The target is the DNA-directed RNA polymerase sigma-70 factor from Micromonosporaceae.

Target sequence: MDLETRQDFTAFVGARSHALFRTALALTGHRQQAEDLLQTVLAKAYRHWGKVRHGQPEAYLRRALYREQVSWWRRPMRSREVVTDRLPDVASTDLTGRVDLSMALRASLDRLAPKQRAVLVLRYLEDLSDEEIADILRCKPTTVRSQAARALDRIRTLCPELTHLAAQEVHQ

Starting minibinder: MSNKEFQDFIISAFESLEKRISSSDFSEEDKEKGERFAREQIKFLKEKGEKGDFDPDILVKSYTRYNLLANSFFPV

Co-folded model of the target and the binder:
Amino acid sequence: MDLETRQDFTAFVGARSHALFRTALALTGHRQQAEDLLQTVLAKAYRHWGKVRHGQPEAYLRRALYREQVSWWRRPMRSREVVTDRLPDVASTDLTGRVDLSMALRASLDRLAPKQRAVLVLRYLEDLSDEEIADILRCKPTTVRSQAARALDRIRTLCPELTHLAAQEVHQ
Amino acid sequence: MSNKEFQDFIISAFESLEKRISSSDFSEEDKEKGERFAREQIKFLKEKGEKGDFDPDILVKSYTRYNLLANSFFPV
């Protein structure tokens, strides 16, 4: 890689790393995991920067973040569980009022499989269509729809306050 | 908590998040994106409320959107 291409990469990272880090935070839910994900993706993009820089490099890197997070799901389950489940139990003690509801949902998001969390992020935060999500994640639109439905059902199960809300619905 | 009360809670949560983003040290581009997202969600929920629509599926999705946005700016 020549000097000009290397300098361009450094400038791009300096300009866009905060935005890319927020995408990584949305995908992982945790600061250290987001740093590791972003570092991995940036290192891979560096090897291909000569080509990537001439397209839409930020869009490319966002897609790479989504795919890298999902690819960690393909590794042996025990290795992924060790990396994914090392968070401190911050919500285990004093849960009260509306703070309790918010913390329960965030904890529920942390227990989703990486692909399910990625689908929720792409659909509900980035507002992408099922077809666009399927293209990014290299799967079928029917898979995107089923993963989104499973993720929301899992959240309802893991967050009892939402389950009780659903049971109290209709004409109230 | 009724469905209507939960919707009002989500609206208040988005309003508070919008203010927190606005006062943060993030770039103006990032703030504008987060603020616009919050404003669009508030408008959507208020329109549903005006029609008497408090569908729990919509409320779960809206609360999920809130938590994803909040975590992207202010992780726990």

Every structure and binding effect described here is computed, and none has been measured.

## F6V/D30F/P75A

F6V/D30F/P75A moves predicted binding downward. In the binder's first helix, Phe6 rests against the target's Leu101, Leu162 and Leu165, while the smaller valine only grazes that area. In the second helix, Phe30 touches the target's His18 and Arg22 but gives up Asp30's salt bridge to Arg22. Ala75 keeps the proline's contact with target Leu25. Either loss could matter, and the starting design remains the parent sequence.

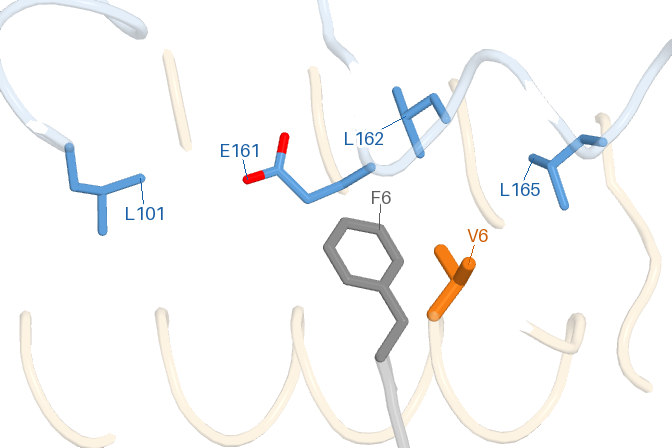
F6V beside target Leu101, Glu161, Leu162 and Leu165, with the old side chain gray, the new one orange and target residues blue. Dashes in these pictures mark polar contacts in a single prediction; some don't hold up in repeat predictions, and the text doesn't count them.

## L69F

With L69F, the binder is expected to bind much less tightly. Both side chains reach from the third helix to the target's Leu125. However, binder Leu68 loses its own contact with Leu125, and binder Arg65 loses a salt bridge to target Asp127. The larger ring may be displacing its neighbors.

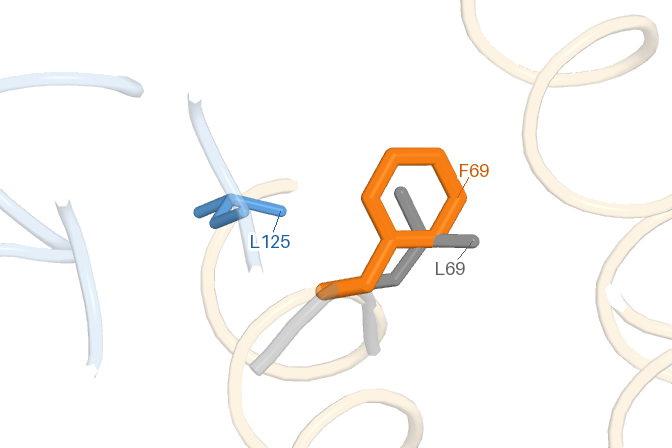
L69F beside target Leu125.

## E29Q/K61W/N67I

E29Q/K61W/N67I yields a much looser binder in the prediction. Gln29 reduces a salt bridge with the target's Arg16 to a hydrogen bond. Trp61 adds target Leu120 to the lysine's contacts with Tyr124 and Leu152, and Ile67 touches target Ser102 as well as Leu105. The added contacts do not explain the drop, and no one mutation can be blamed.

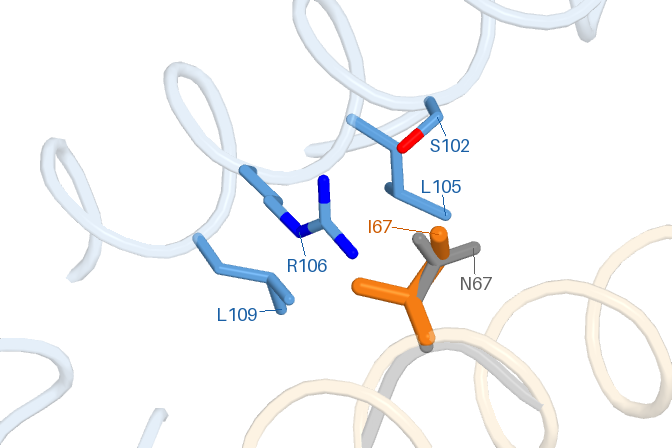
N67I among target Ser102, Leu105, Arg106 and Leu109.

## L59F/R65Y/S72A

The computed verdict on L59F/R65Y/S72A is a severely impaired binder, with no reliable placement on the target. In the parent sequence, Leu59 touches target Leu165 and Ser72 makes only glancing contacts. Arg65 lies against target Tyr124, hydrogen-bonds to its backbone and pairs with Asp127. Tyrosine cannot form that salt bridge, which is one plausible cause among three changes.

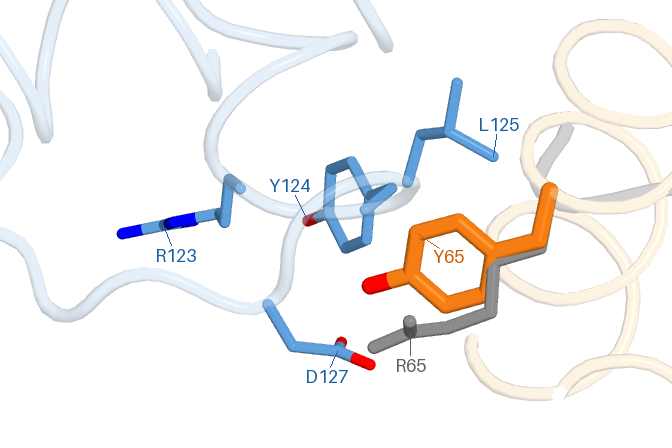
R65Y, laid onto the parent's pose, near target Arg123, Tyr124, Leu125 and Asp127.

## V60D

Against the target, V60D is predicted to perform far worse than the parent sequence, and no dependable complex emerges. The binder's Val60 sits against target Arg156 and Leu162. An arginine nearby might seem to invite aspartate, but burying a charge beside leucine probably costs more than any pairing returns.

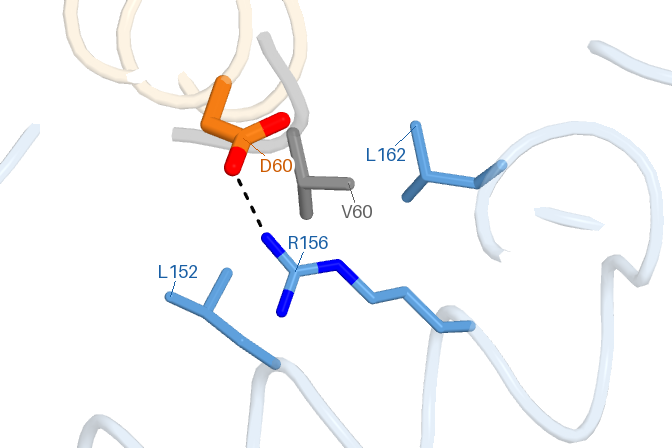
V60D near target Leu152, Arg156 and Leu162.

## D57Q

For D57Q, the predicted direction of binding is down. The binder's Asp57, early in the third helix, forms a salt bridge with target Arg156, which the neutral glutamine merely brushes. Binder Pro56 also loses touch with target Ala166. A negative charge appears useful here, just one turn from position 60.

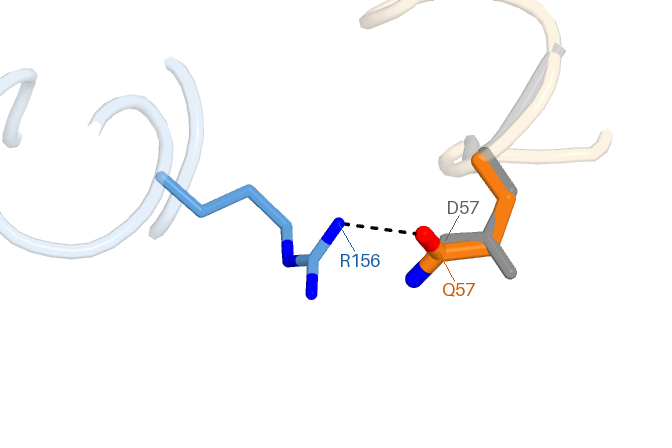
D57Q beside target Arg156.

## F73N

With F73N, the binder is expected to bind far more weakly, and its position becomes uncertain. Phe73, at the end of the binder's third helix, lies against target Arg22. An aromatic ring offers arginine a broad face that a small polar asparagine probably cannot replace.

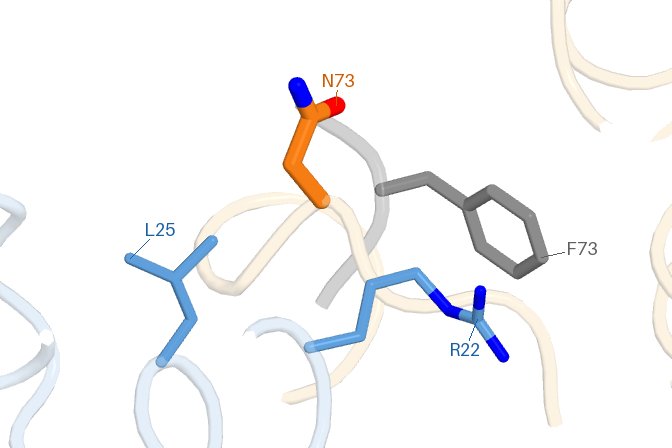
F73N, laid onto the parent's pose, near target Arg22 and Leu25.

## L68M

Applied to this binder, L68M yields much looser predicted binding and no trustworthy pose. The binder's Leu68 nestles against target Leu120, Val121 and Leu125. Methionine is also hydrophobic, so the result suggests that this patch depends on leucine's branched, less flexible shape.

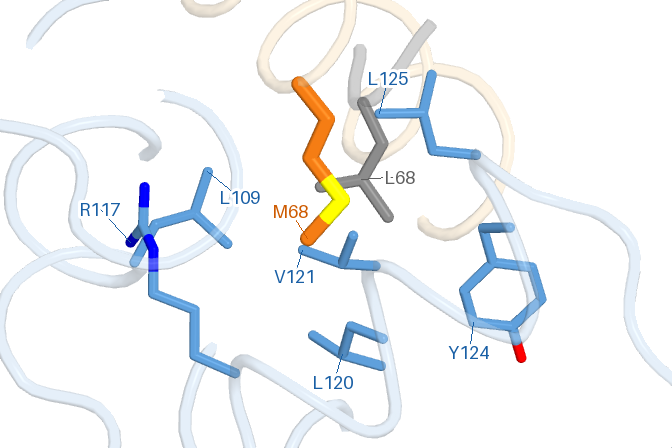
L68M among target Leu109, Arg117, Leu120, Val121, Tyr124 and Leu125.

## V76Q

V76Q is predicted to be an impaired binder. The binder's last residue touches target Arg106 as either valine or glutamine, while the distant contact between binder Leu59 and target Leu165 disappears. The local contacts offer no clear explanation.

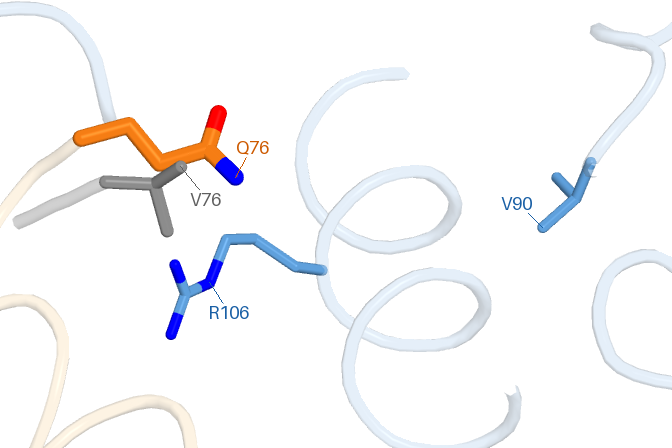
V76Q near target Val90 and Arg106.

## N67R

N67R performs better than the parent sequence in the prediction. The binder's Asn67 touches only target Leu105, whereas arginine reaches Leu109 too. Its long aliphatic stem likely covers enough hydrophobic surface to offset the positive charge of nearby target Arg106. Elsewhere, binder Ser27 and Asp30 gain hydrogen bonds to target His18, and binder Ser72 meets target Ala26. This mutant becomes the parent sequence.

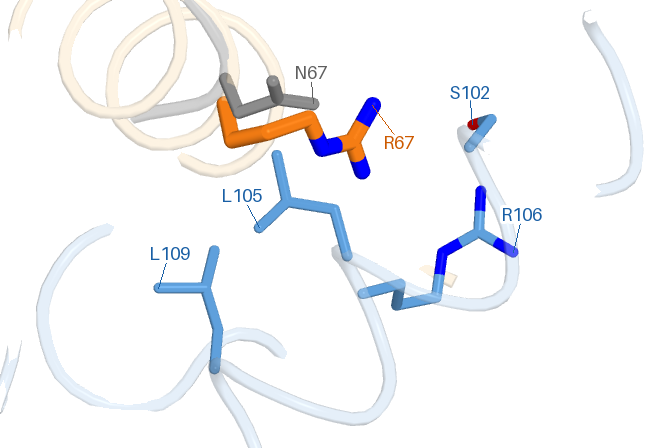
N67R among target Ser102, Leu105, Arg106 and Leu109.

## S12Y

S12Y sends predicted binding sharply downward, leaving no convincing bound arrangement. Ser12, in the binder's first helix, has no consistent target contact to lose. A bulky tyrosine might disturb the binder's fold or its approach, but the contacts cannot say.

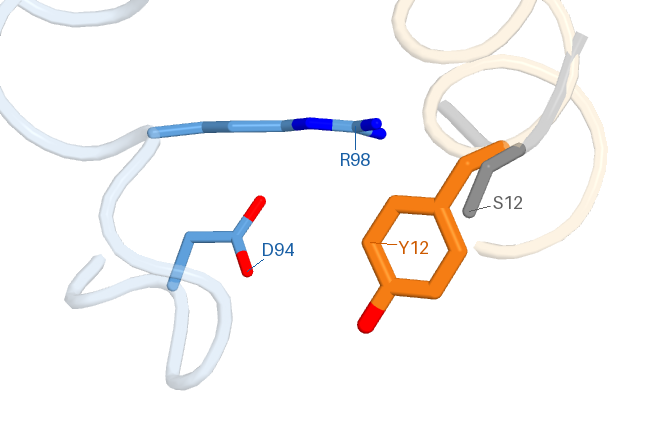
S12Y near target Asp94 and Arg98.

## F9Y/K33E/K61E

With F9Y/K33E/K61E, the binder is expected to bind less tightly. Glu33 gains a salt bridge to target Arg22, and Glu61 a hydrogen bond to target Tyr124. In exchange, position 61 loses target Leu152, and position 9 keeps target Arg98 but loses Leu101. The His18 and Ala26 contacts that came with N67R also vanish. The new polar pairings apparently do not make up for these losses.

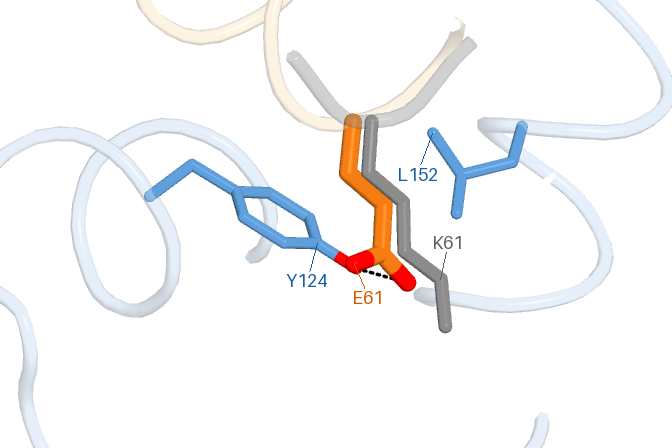
K61E beside target Tyr124 and Leu152.

## F9Y/V60L/T64V

F9Y/V60L/T64V yields a tighter predicted binder. Leu60 keeps the valine's contact with target Arg156 and trades Leu162 for Leu152. Where Thr64 rested on target Leu152, Val64 lightly touches Leu120, Tyr124, Leu152 and Ile155. Tyr9 only skims the target, and binder Arg67 now leans on target Arg106. A better hydrophobic fit at positions 60 and 64 is plausible, though no mutation is isolated. All three are carried into the new parent sequence.

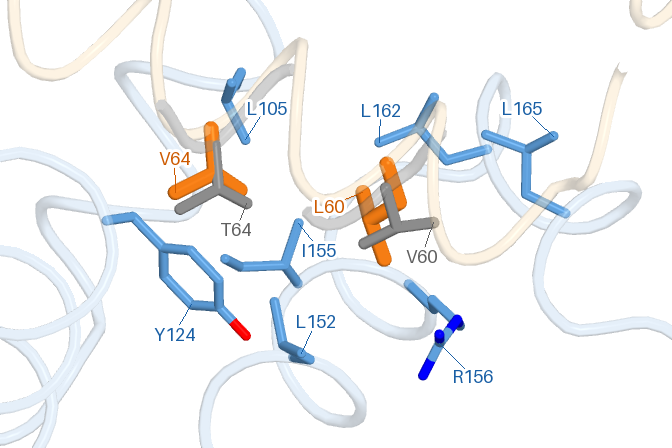
V60L and T64V among target Leu105, Tyr124, Leu152, Ile155, Arg156, Leu162 and Leu165.

## F6L/E29L/L68K

The modelled verdict on F6L/E29L/L68K is a badly impaired binder that finds no reliable pose. Leu6 removes the ring that meets target Leu162 and Leu165, and Leu29 cannot form a salt bridge with target Arg16. Lys68 brings a charge to the target's Leu120, Val121 and Leu125 patch. Since even methionine fares poorly there, lysine is a strong suspect, though all three may contribute.

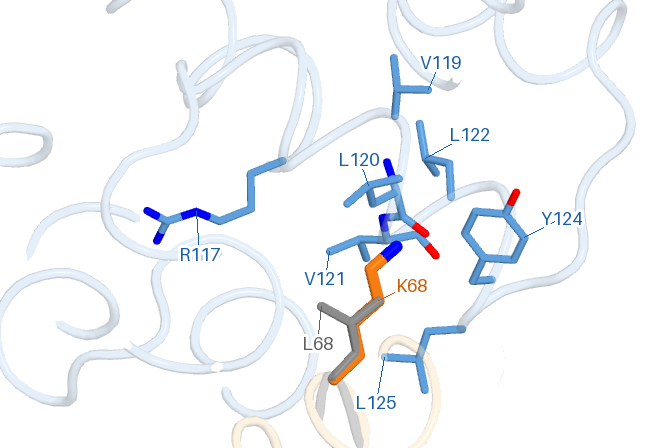
L68K, laid onto the parent's pose, near target Leu120, Val121, Tyr124 and Leu125.

## E29F/L60F/F74E

E29F/L60F/F74E is predicted to perform worse than the parent sequence. Phe60 adds target Ile155 and Leu162 to its contacts, and Glu74 forms a new salt bridge with target Arg106. But Phe29 loses the glutamate's hold on target Arg16 and His18, and binder Asp30 loses its hydrogen bond to His18. Losses along the second helix may outweigh the gains, or the ring at position 60 may fit poorly.

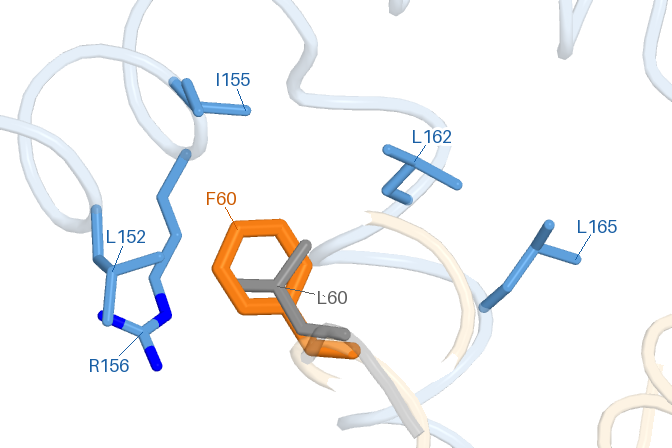
L60F among target Leu152, Ile155, Arg156, Leu162 and Leu165.

## L69F in a new background

L69F, now on the updated parent sequence, again takes predicted binding steeply downward. The binder's Phe69 still touches target Leu125, and this time no other contacts change to explain the result. The repeat suggests that the ring itself suits this site poorly.

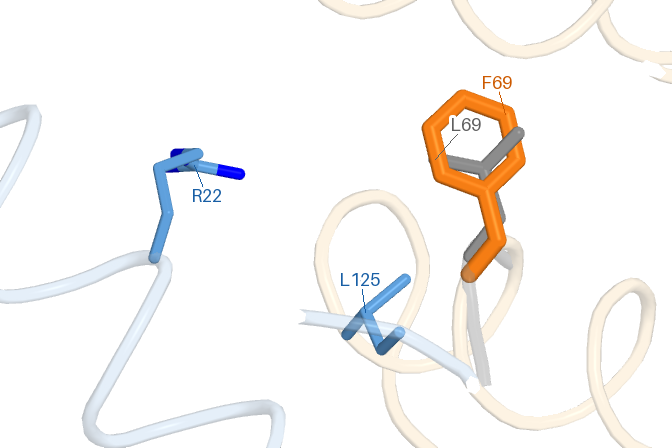
L69F near target Arg22 and Leu125.

## V76D

With V76D, the binder is expected to bind about as tightly as before. Val76 touches target His30 in this parent sequence, while aspartate just brushes target Arg106. The backbone of binder Pro75 gains a hydrogen bond to Arg106, and binder Asp57 meets target Ala167. The changes seem to balance, and the mutation is not kept.

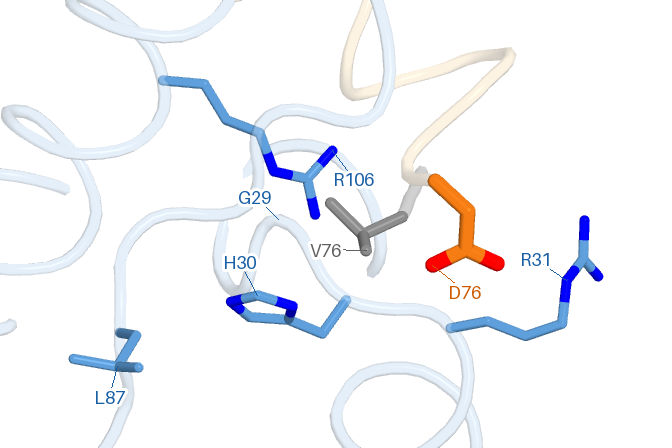
V76D near target Gly29, His30, Arg31, Leu87 and Arg106.

## What the target wants

The best design carries F9Y/V60L/T64V/N67R. It is predicted to bind far better than the starting design, with a confidently modelled interface.

Final sequence: MSNKEFQDYIISAFESLEKRISSSDFSEEDKEKGERFAREQIKFLKEKGEKGDFDPDILLKSYVRYRLLANSFFPV

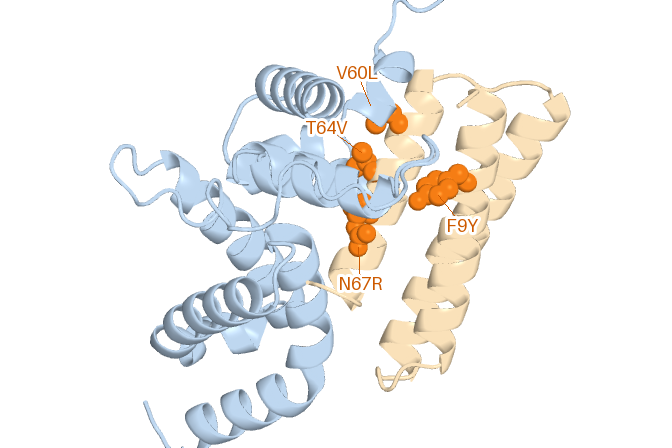
The final complex, with the target pale blue, the binder pale orange and side chains that differ from the start as orange spheres.

The predictions favor a binder whose third helix fits closely against the target's hydrophobic surface. They favor leucines at binder positions 68 and 69, by target Leu120, Val121 and Leu125, and phenylalanine at 73 against target Arg22. Position 67 does well with a long arginine spanning target Leu105 and Leu109. Leucine at 60 and valine at 64, near target Leu152, are favored as part of a combination.

Around this core, the predictions favor binder Asp57 paired with target Arg156. Mutants with several changes also support, less directly, keeping binder Phe6 and the salt bridges from binder Glu29, Asp30 and Arg65 to target Arg16, Arg22 and Asp127.

The changes to avoid are aspartate at binder position 60, methionine or a charge at 68, phenylalanine at 69, a small polar residue at 73 and tyrosine at 12. Extra contacts alone are a poor guide, since several mutants gain them and are still predicted to bind more weakly.